Editing a minibinder against pyridoxamine 5'-phosphate oxidase

The target was pyridoxamine 5'-phosphate oxidase from Chitinophaga.

Target sequence: MIGKLSDQQMQAILQQNMMGRIGCGNQPRILVVPVCYAYNGKAIIAHSAEGMKINMMRSHPQVCFEVDVITSLTHWESVIVWGQYQEIVDEKEKFYSMKFLMSRLLQYTESAKEHHAAAVAAADDYGHFNSNIRPVVYRIAIEEMTGRFEYGD

Starting binder sequence: MSEEFGFTAEQIKIAARALQEALRILLQIKRDPRSEVSKEEIDELIDSIKGMMAFFDELAKELDQ

In silico complex, binder last:
């Protein structure tokens, strides 16, 4: 059976996943890239290094965002979000947006941690990453959601 | 079946990179003397990120086998 997802089904899919894809266009190109995200009921929250994706969204803030659950070629769900890129520049808002995003990722890792009992090492070396890269925190302010599914046997 | 589509090696790399970027954002906020955000709150979140990074590093090792 192929059909449309309900609002509640679309919201559940956005809540229960941590990765999606942003589609953004800056004529003549369209870019589609994966991102880690969290859904707060009104927006998609994410961050990125500066680069082509961020420049495209700054120039053309009308974007789409897609999340799917694909079990097989005949069993899948897909949600498309249409909205506006909004960069978060206030330091306090950045922090609480990052805290929200990280709390969702933490929930995801907590459910998986029982499989990995290894002690967590200190991450003092994580500052090794190239300091030229300037991070950006942003949201996609949701204007419309559509969802489709196939439930084949 | 969902594990085959949920956590690929590429998804683990994307998550690890996102955590590194988040750490840098928080360190920038912490360095700002005019920030209204508590340094204690920032440090708590940094510690959570370090734990998640170590978890994804271990998961990446298992998938590379």
């Amino acid at each position: 059976m192929i059909g449309k997802l309900s609002d509640q089904q679309m919201q559940a899919i956005l809540q229960q996943n941590m990765m999606g894809r942003i589609g953004c266009g800056n004529q003549p190109r369209i870019l589609v890239v994966p991102v880690c995200y969290a859904y707060n009921g009104k927006a998609i929250i994410a961050h990125s290094a500066e680069g082509m994706k961020i420049n495209m969204m700054r120039s053309h803030p009308q974007v789409c965002f897609e999340v799917d659950v694909i079990t097989s070629l005949t069993h899948w769900e897909s949600v498309i979000v249409w909205g506006q890129y909004q960069e978060i520049v206030d330091e306090k808002e950045k922090f609480y947006s990052m805290k929200f995003l990280m709390s969702r990722l933490l929930q995801y890792t907590e459910s998986a941690k029982e499989h990995h009992a290894a002690a967590v090492a200190a991450a003092d070396d994580y500052g090794h990453f190239n300091s030229n890269i300037r991070p950006v925190v942003y949201r996609i302010a949701i204007e419309e959601m559509t969802g489709r599914f196939e439930y084949g046997d | 079946m969902s594990e085959e589509f949920g956590f690929t090696a590429e998804q683990i790399k994307i998550a690890a990179r996102a955590l590194q970027e988040a750490l840098r954002i928080l360190l920038q906020i912490k360095r700002d003397p005019r920030s209204e955000v508590s340094k204690e709150e920032i440090d708590e979140l940094i510690d959570s990120i370090k734990g998640m990074m170590a978890f994804f590093d271990e998961l990446a090792k298992e998938l590379d086998q």

All the structures and binding outcomes described here were computed, and none was measured.

The first round made the binder edits L45→E and G51→A, which probably left it binding less tightly, going by the prediction. L45, on the binder's second helix, had rested against the target's F95, K99 and M102, while binder G51 only grazed target V120. The variant could not be placed reliably, but burying a carboxylate in that largely greasy patch seemed the likelier cost. The starting design stayed.

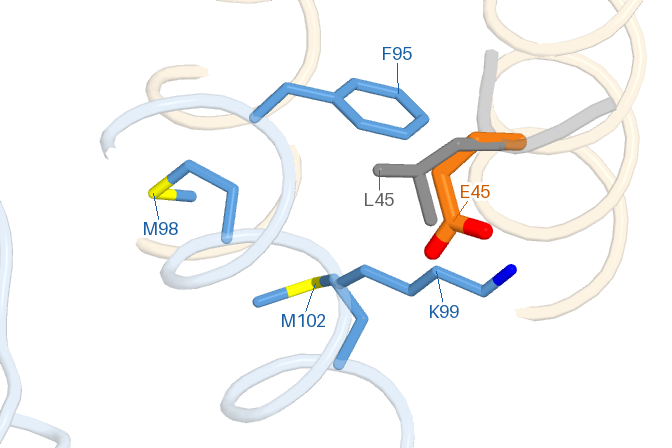
Binder edit L45→E, with the old side chain gray, the new one orange, and target residues F95, M98, K99 and M102 blue. Throughout, dashed lines are the polar contacts of just the one model drawn; the discussion ignores those that don't recur across predictions.

The variant with F5→L, V37→N, M52→L and F56→Y was dropped, with much weaker predicted binding. Binder V37, in the loop between the helices, had touched target K92 and F95. On the second helix, M52 had covered target M102, L105, L106 and T109, and F56 had met target M18 and T109. Binder F5 had no lasting partner. Added polarity at 37 or 56 may have hurt, but no dependable structure emerged to show it.

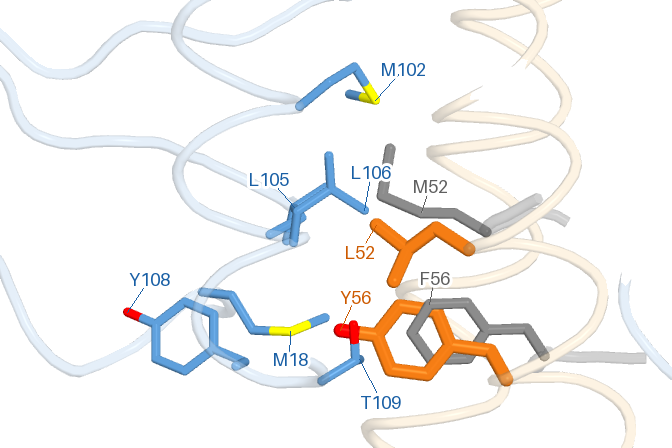
Binder edits M52→L and F56→Y near target M18, M102, L105, L106 and T109.

As far as modelled binding went, the combination of F7→T, A18→L, L26→W and M52→N was highly detrimental, and it was discarded. It shrank binder F7, which had leaned on target M18, and made position 52 polar. It also enlarged two first-helix residues: A18, against target C36 and H47, and L26, against target F95. Crowding and lost hydrophobic contact were both plausible, and the complex was too uncertain to tell them apart.

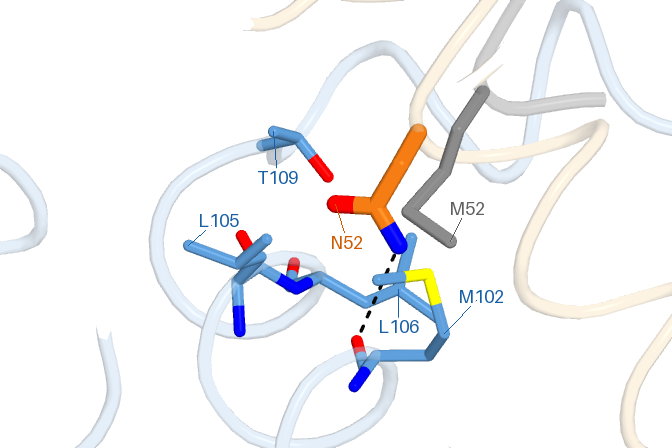
Binder edit M52→N among target M102, L105, L106 and T109.

Next came Q11→L, I14→W, E21→H and D32→K; relative to the best design so far, predicted binding deteriorated sharply. Binder Q11 and I14 had shared target M19, with I14 also reaching target P34, and binder E21 had hydrogen-bonded to target H47. Lysine at loop position 32 should have relieved a repulsion from target E91, but any such benefit was outweighed. No trustworthy placement identified the cause, and nothing was kept.

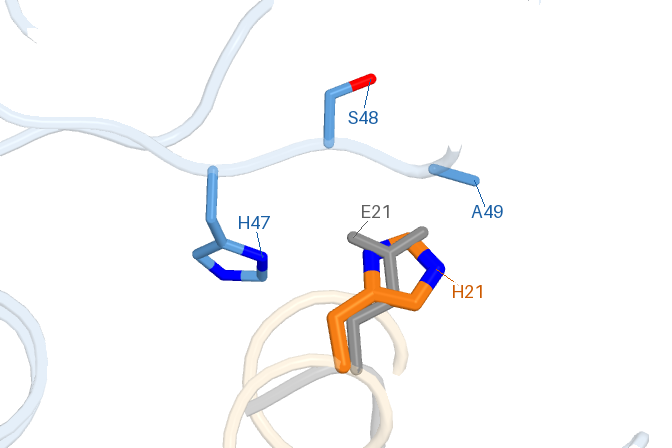
Binder edit E21→H beside target H47, S48 and A49.

According to the prediction, F7→R with G51→M made the binder far worse at holding the target, and both were rejected. One put a charge where an aromatic ring in the binder's opening loop had met target M18. The other added a long side chain near target V120, where there had been none. Either could have disturbed the fit, and the new geometry was unresolved.

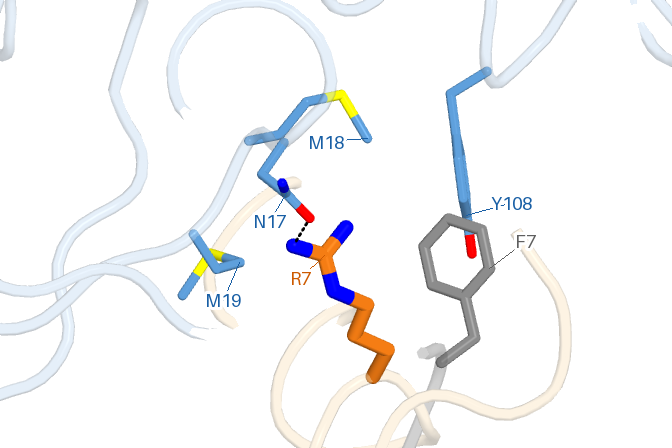
Binder edit F7→R near target N17, M18, M19 and Y108.

Taken as a pair, L45→W and F56→L appeared to disfavor binding strongly in the calculation, so the starting design stood. Both positions remained hydrophobic, which pointed toward shape. Tryptophan may have been too large for leucine's seat on target F95, K99 and M102, or leucine too small to replace a ring against target M18 and T109. There was no reliable complex in which to check either idea.

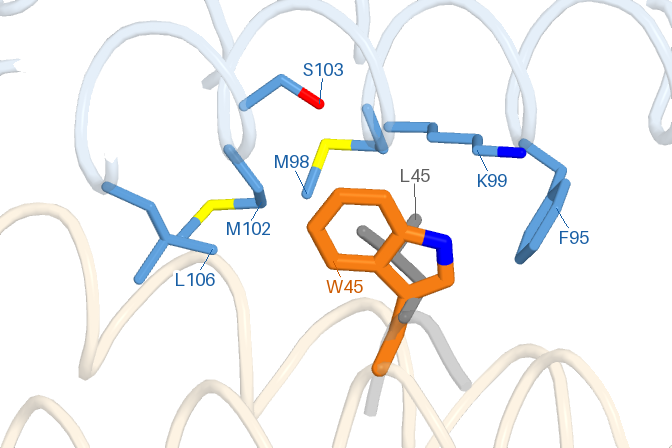
Binder edit L45→W with target F95, M98, K99, M102 and L106.

The edits A15→L and A18→S probably tightened binding, as modelled, and gave a new best design so far. On the first helix, A15 had only brushed the target, whereas leucine settled against target M19 and C36. Binder S18 kept alanine's contact with target C36 and its backbone hydrogen bond to target H47, and added another hydrogen bond to that histidine. Either gain could have outweighed binder F56 leaving target M18.

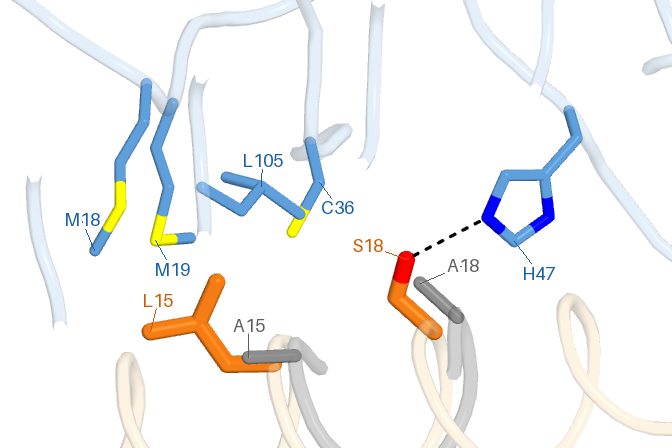
Binder edits A15→L and A18→S with target M18, M19, C36, H47 and L105.

The Q11→A and I49→E variant was one to drop, predicted to bind far worse. Alanine gave up glutamine's contact with target M19, and binder I14 and F55 came away from target P34 and K113, respectively. On the second helix, E49 still lay against target M102, as isoleucine had. That surviving contact may have been costly, since a methionine offers a carboxylate little in return for shedding its water.

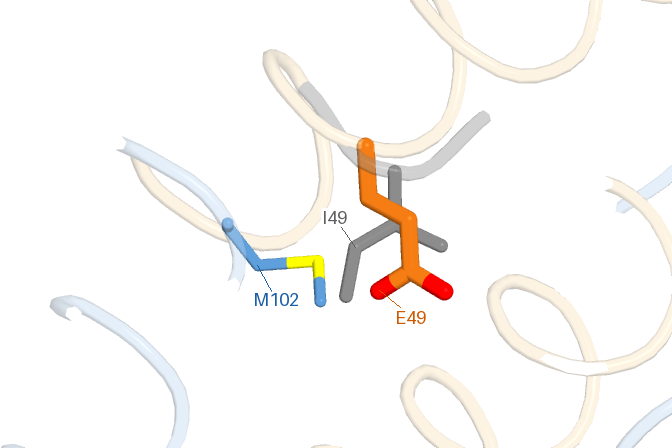
Binder edit I49→E beside target M102.

For predicted binding, S2→V with R24→Q was beneficial, and both were carried forward. Binder position 2 had no stable contact before or after. R24, on the first helix, had rested only on target F129. Glutamine kept that contact, reached target N130 and I133, and hydrogen-bonded to the backbone of target H128 and N130. An amide suits exposed loop backbone, so this edit was the likelier contributor, although binder E21 lost a hydrogen bond to the backbone of target A49.

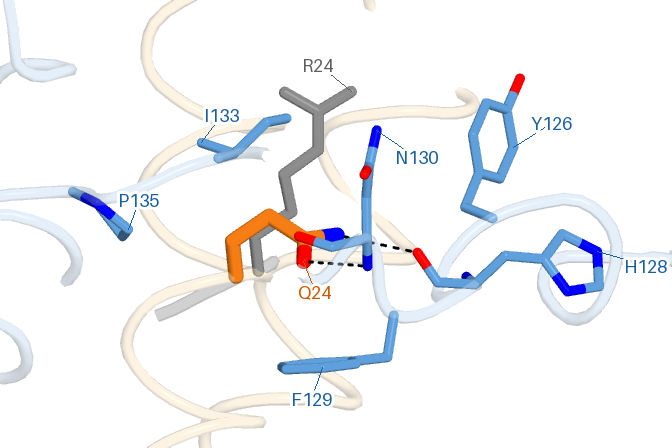
Binder edit R24→Q with target H128, F129, N130, I133 and P135.

The next round brought F5→N, L15→T, Q28→N and F55→I; against the best design so far, computed binding improved, and all were adopted. Binder I55, on the second helix, kept target A112 and K113 and traded target T109 for V120. Binder T15 kept target L105 and exchanged target M19 for M18, while binder E10 picked up M19.

There were losses too. Binder N5 let go of target H115, and N28 only skimmed target F129, I133 and P135, which glutamine had engaged. Meanwhile binder Q24 gained target P135, and binder L26 gained target M98. These mixed changes did not single out a cause.

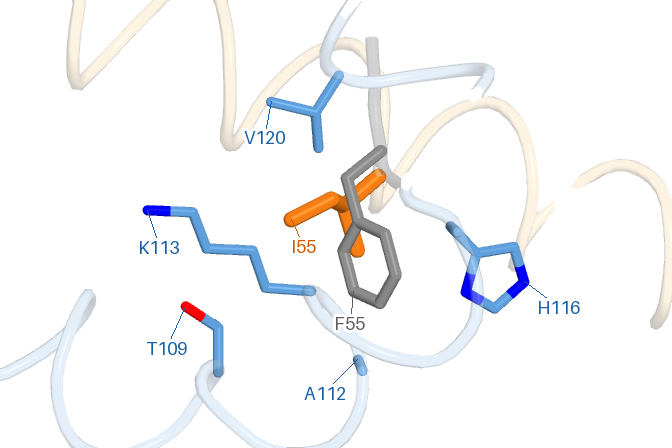
Binder edit F55→I with target T109, A112, K113, H116 and V120.

By the prediction, E3→D and M52→L made the binder about as good at holding the target as before, and neither was retained. Binder position 3 stayed out of the interface. L52 kept target L105 and L106 and swapped target M102 for T109, so a similarly sized hydrophobic residue seemed to serve. This suggested that M52→L had not, by itself, caused the second round's loss.

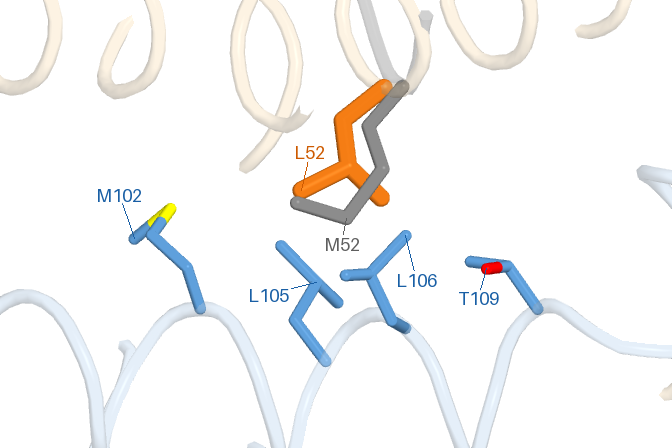
Binder edit M52→L among target M102, L105, L106 and T109.

Taken together, I25→W, R31→W, M53→V and F56→Q appeared to disfavor modelled binding heavily, and they were set aside. Binder I25 had nestled among target H47, M98, P135 and V137; tryptophan lost H47 and V137 and lay toward target K94 and F95. Binder positions 31, 53 and 56 lost target F129, Y126 and T109, respectively. The whole binder shifted, taking its E10 and I14 off target M19. An oversized ring at 25 could have levered it away, though that edit was never tested alone.

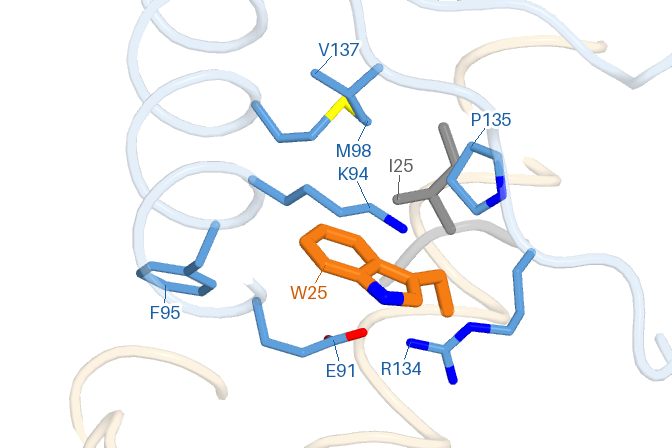
Binder edit I25→W with target K94, F95, M98, P135 and V137.

The pair Q11→E and E41→D probably left binding about as tight, in the model, and the best design so far was unchanged. Binder E41, on the second helix, had formed a hydrogen bond with target Y96 and a salt bridge with target K99. The shorter aspartate kept only the contact with target F95. Binder E11 held target M19 and added M18. Either those polar bonds were worth little, as is common near solvent, or gains elsewhere offset them.

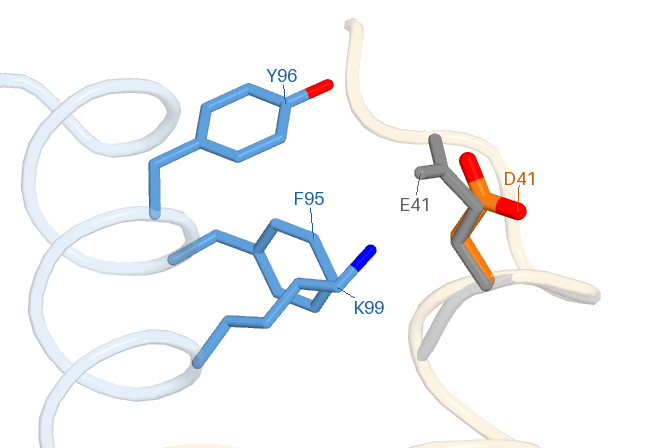
Binder edit E41→D near target F95, Y96 and K99.

The E21→K and L26→F variant was rejected, as it was expected to bind much more weakly. Binder K21 stayed on target S48 and A49 but lost target H47 altogether. Binder F26 kept target F95 and M98 and extended to target M102, which binder L45 then no longer touched. Binder T15 and V37 also lost target M18 and K92. The ring may have displaced a useful neighbor, and lysine may have been a poor partner for the histidine.

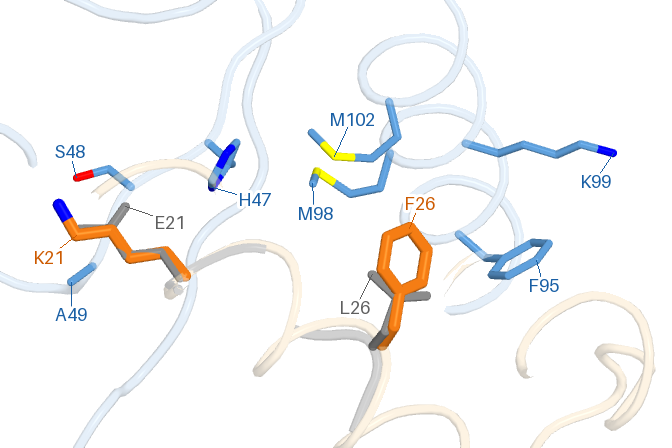
Binder edits E21→K and L26→F with target H47, S48, A49, F95, M98 and M102.

As far as computed binding was concerned, E21→V with I25→L was roughly neutral, and it was not taken forward. Valine could not hydrogen-bond to target H47, but still lay against it and target S48, and reached target I133 and P135. Binder L25 lost target H47 while keeping M98, P135 and V137. The glutamate's hydrogen bond therefore looked dispensable here, making its loss an incomplete explanation for the previous round.

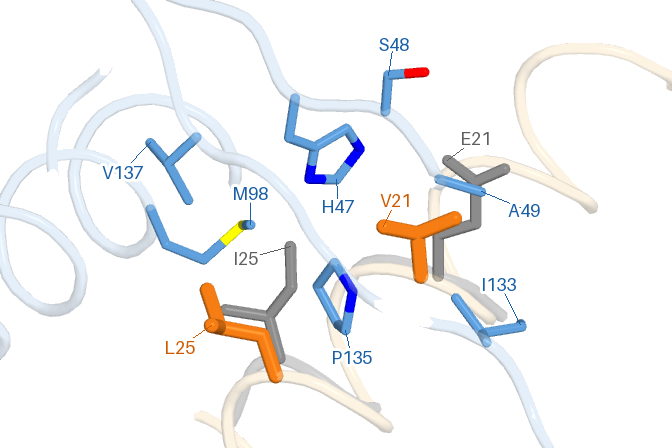
Binder edits E21→V and I25→L with target H47, S48, M98, I133, P135 and V137.

Then came E21→Q, Q24→P, E41→Q and M52→E; predicted binding fell far below that of the best design so far, which was kept. Binder Q21 hardly reached target H47, Q41 retained only target F95, and P24 only target F129. Proline also tends to distort a helix. Binder E52 left target M102 and L105, gaining a hydrogen bond to target T109 and a salt bridge to target K113 but approaching the like charge of target E110. The binder shifted, and the new polar bonds apparently could not repay the combined losses.

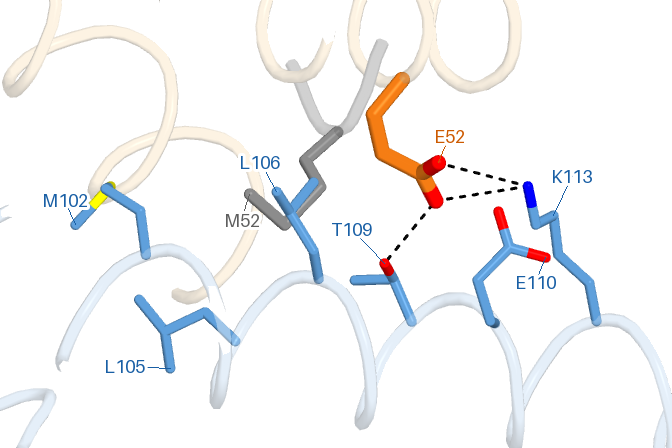
Binder edit M52→E with target M102, L105, L106, T109, E110 and K113.

According to the prediction, E36→K, I42→M, A54→L and I55→L made the binder worse at holding the target, and they were dropped. Binder K36 only brushed target K92, and M42 stayed on target F95. Farther along the second helix, L54 kept target A123 but lost A119 and Y126, while binder L55 moved from target A112, K113 and V120 to T109 and H116. Binder L23 and Q24 also lost contacts with the target's loop. Extra bulk at 54 may have pushed that region away.

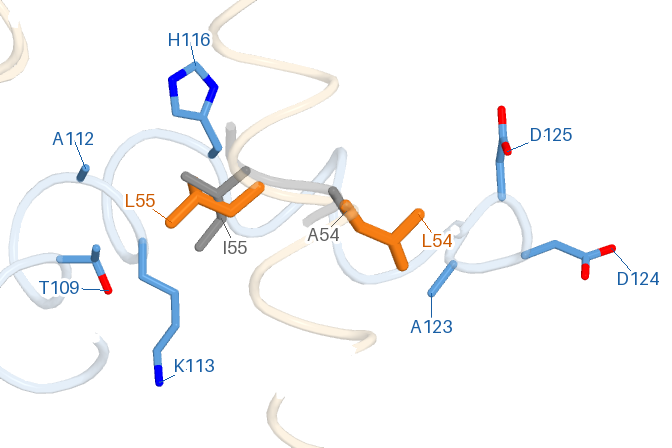
Binder edits A54→L and I55→L with target T109, A112, K113, H116 and A123.

The best design overall came from the tenth round and carried S2→V, F5→N, A15→T (by way of leucine), A18→S, R24→Q, Q28→N and F55→I. It was predicted to bind far better than the start, with a confidently modelled interface.

Final binder sequence: MVEENGFTAEQIKITARSLQEALQILLNIKRDPRSEVSKEEIDELIDSIKGMMAIFDELAKELDQ

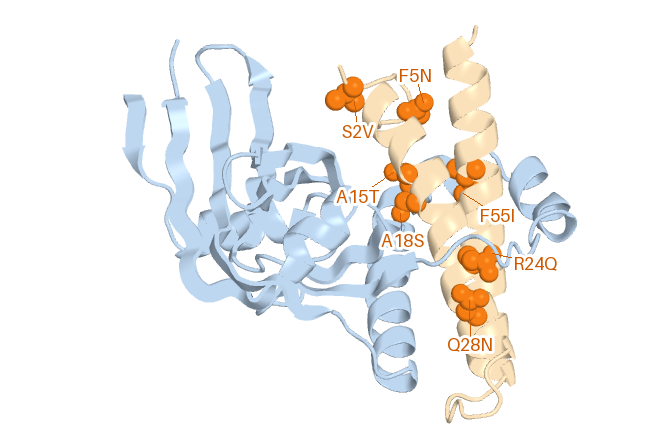
The final complex, with the target pale blue, the binder pale orange, and side chains that differ from the start as orange spheres.

The predictions favored medium-sized hydrophobic side chains along the target helix bearing F95, M98, M102, L105 and L106. Binder I25, L26, L45, I49 and M52 supplied them, and leucine was tolerated at 25 and 52. Around that core, the favored designs had compact polar groups: serine at binder 18 for target H47, and glutamine at binder 24 for the backbone near target N130. The best also had threonine at binder 15, alanine at 54 and isoleucine at 55, and retained binder F7 and F56. Binder 21 accepted glutamate or valine, both of which lay against target H47, and the salt bridge from binder 41 appeared optional.

The predictions argued against charged or polar residues at binder 45, 49 and 52, aromatic bulk at 25, 26 and 45, leucine at 18 or 54, proline at 24, and replacing the phenylalanines at 7 and 56. Because every edit arrived with others, each of these preferences remained an inference from combinations.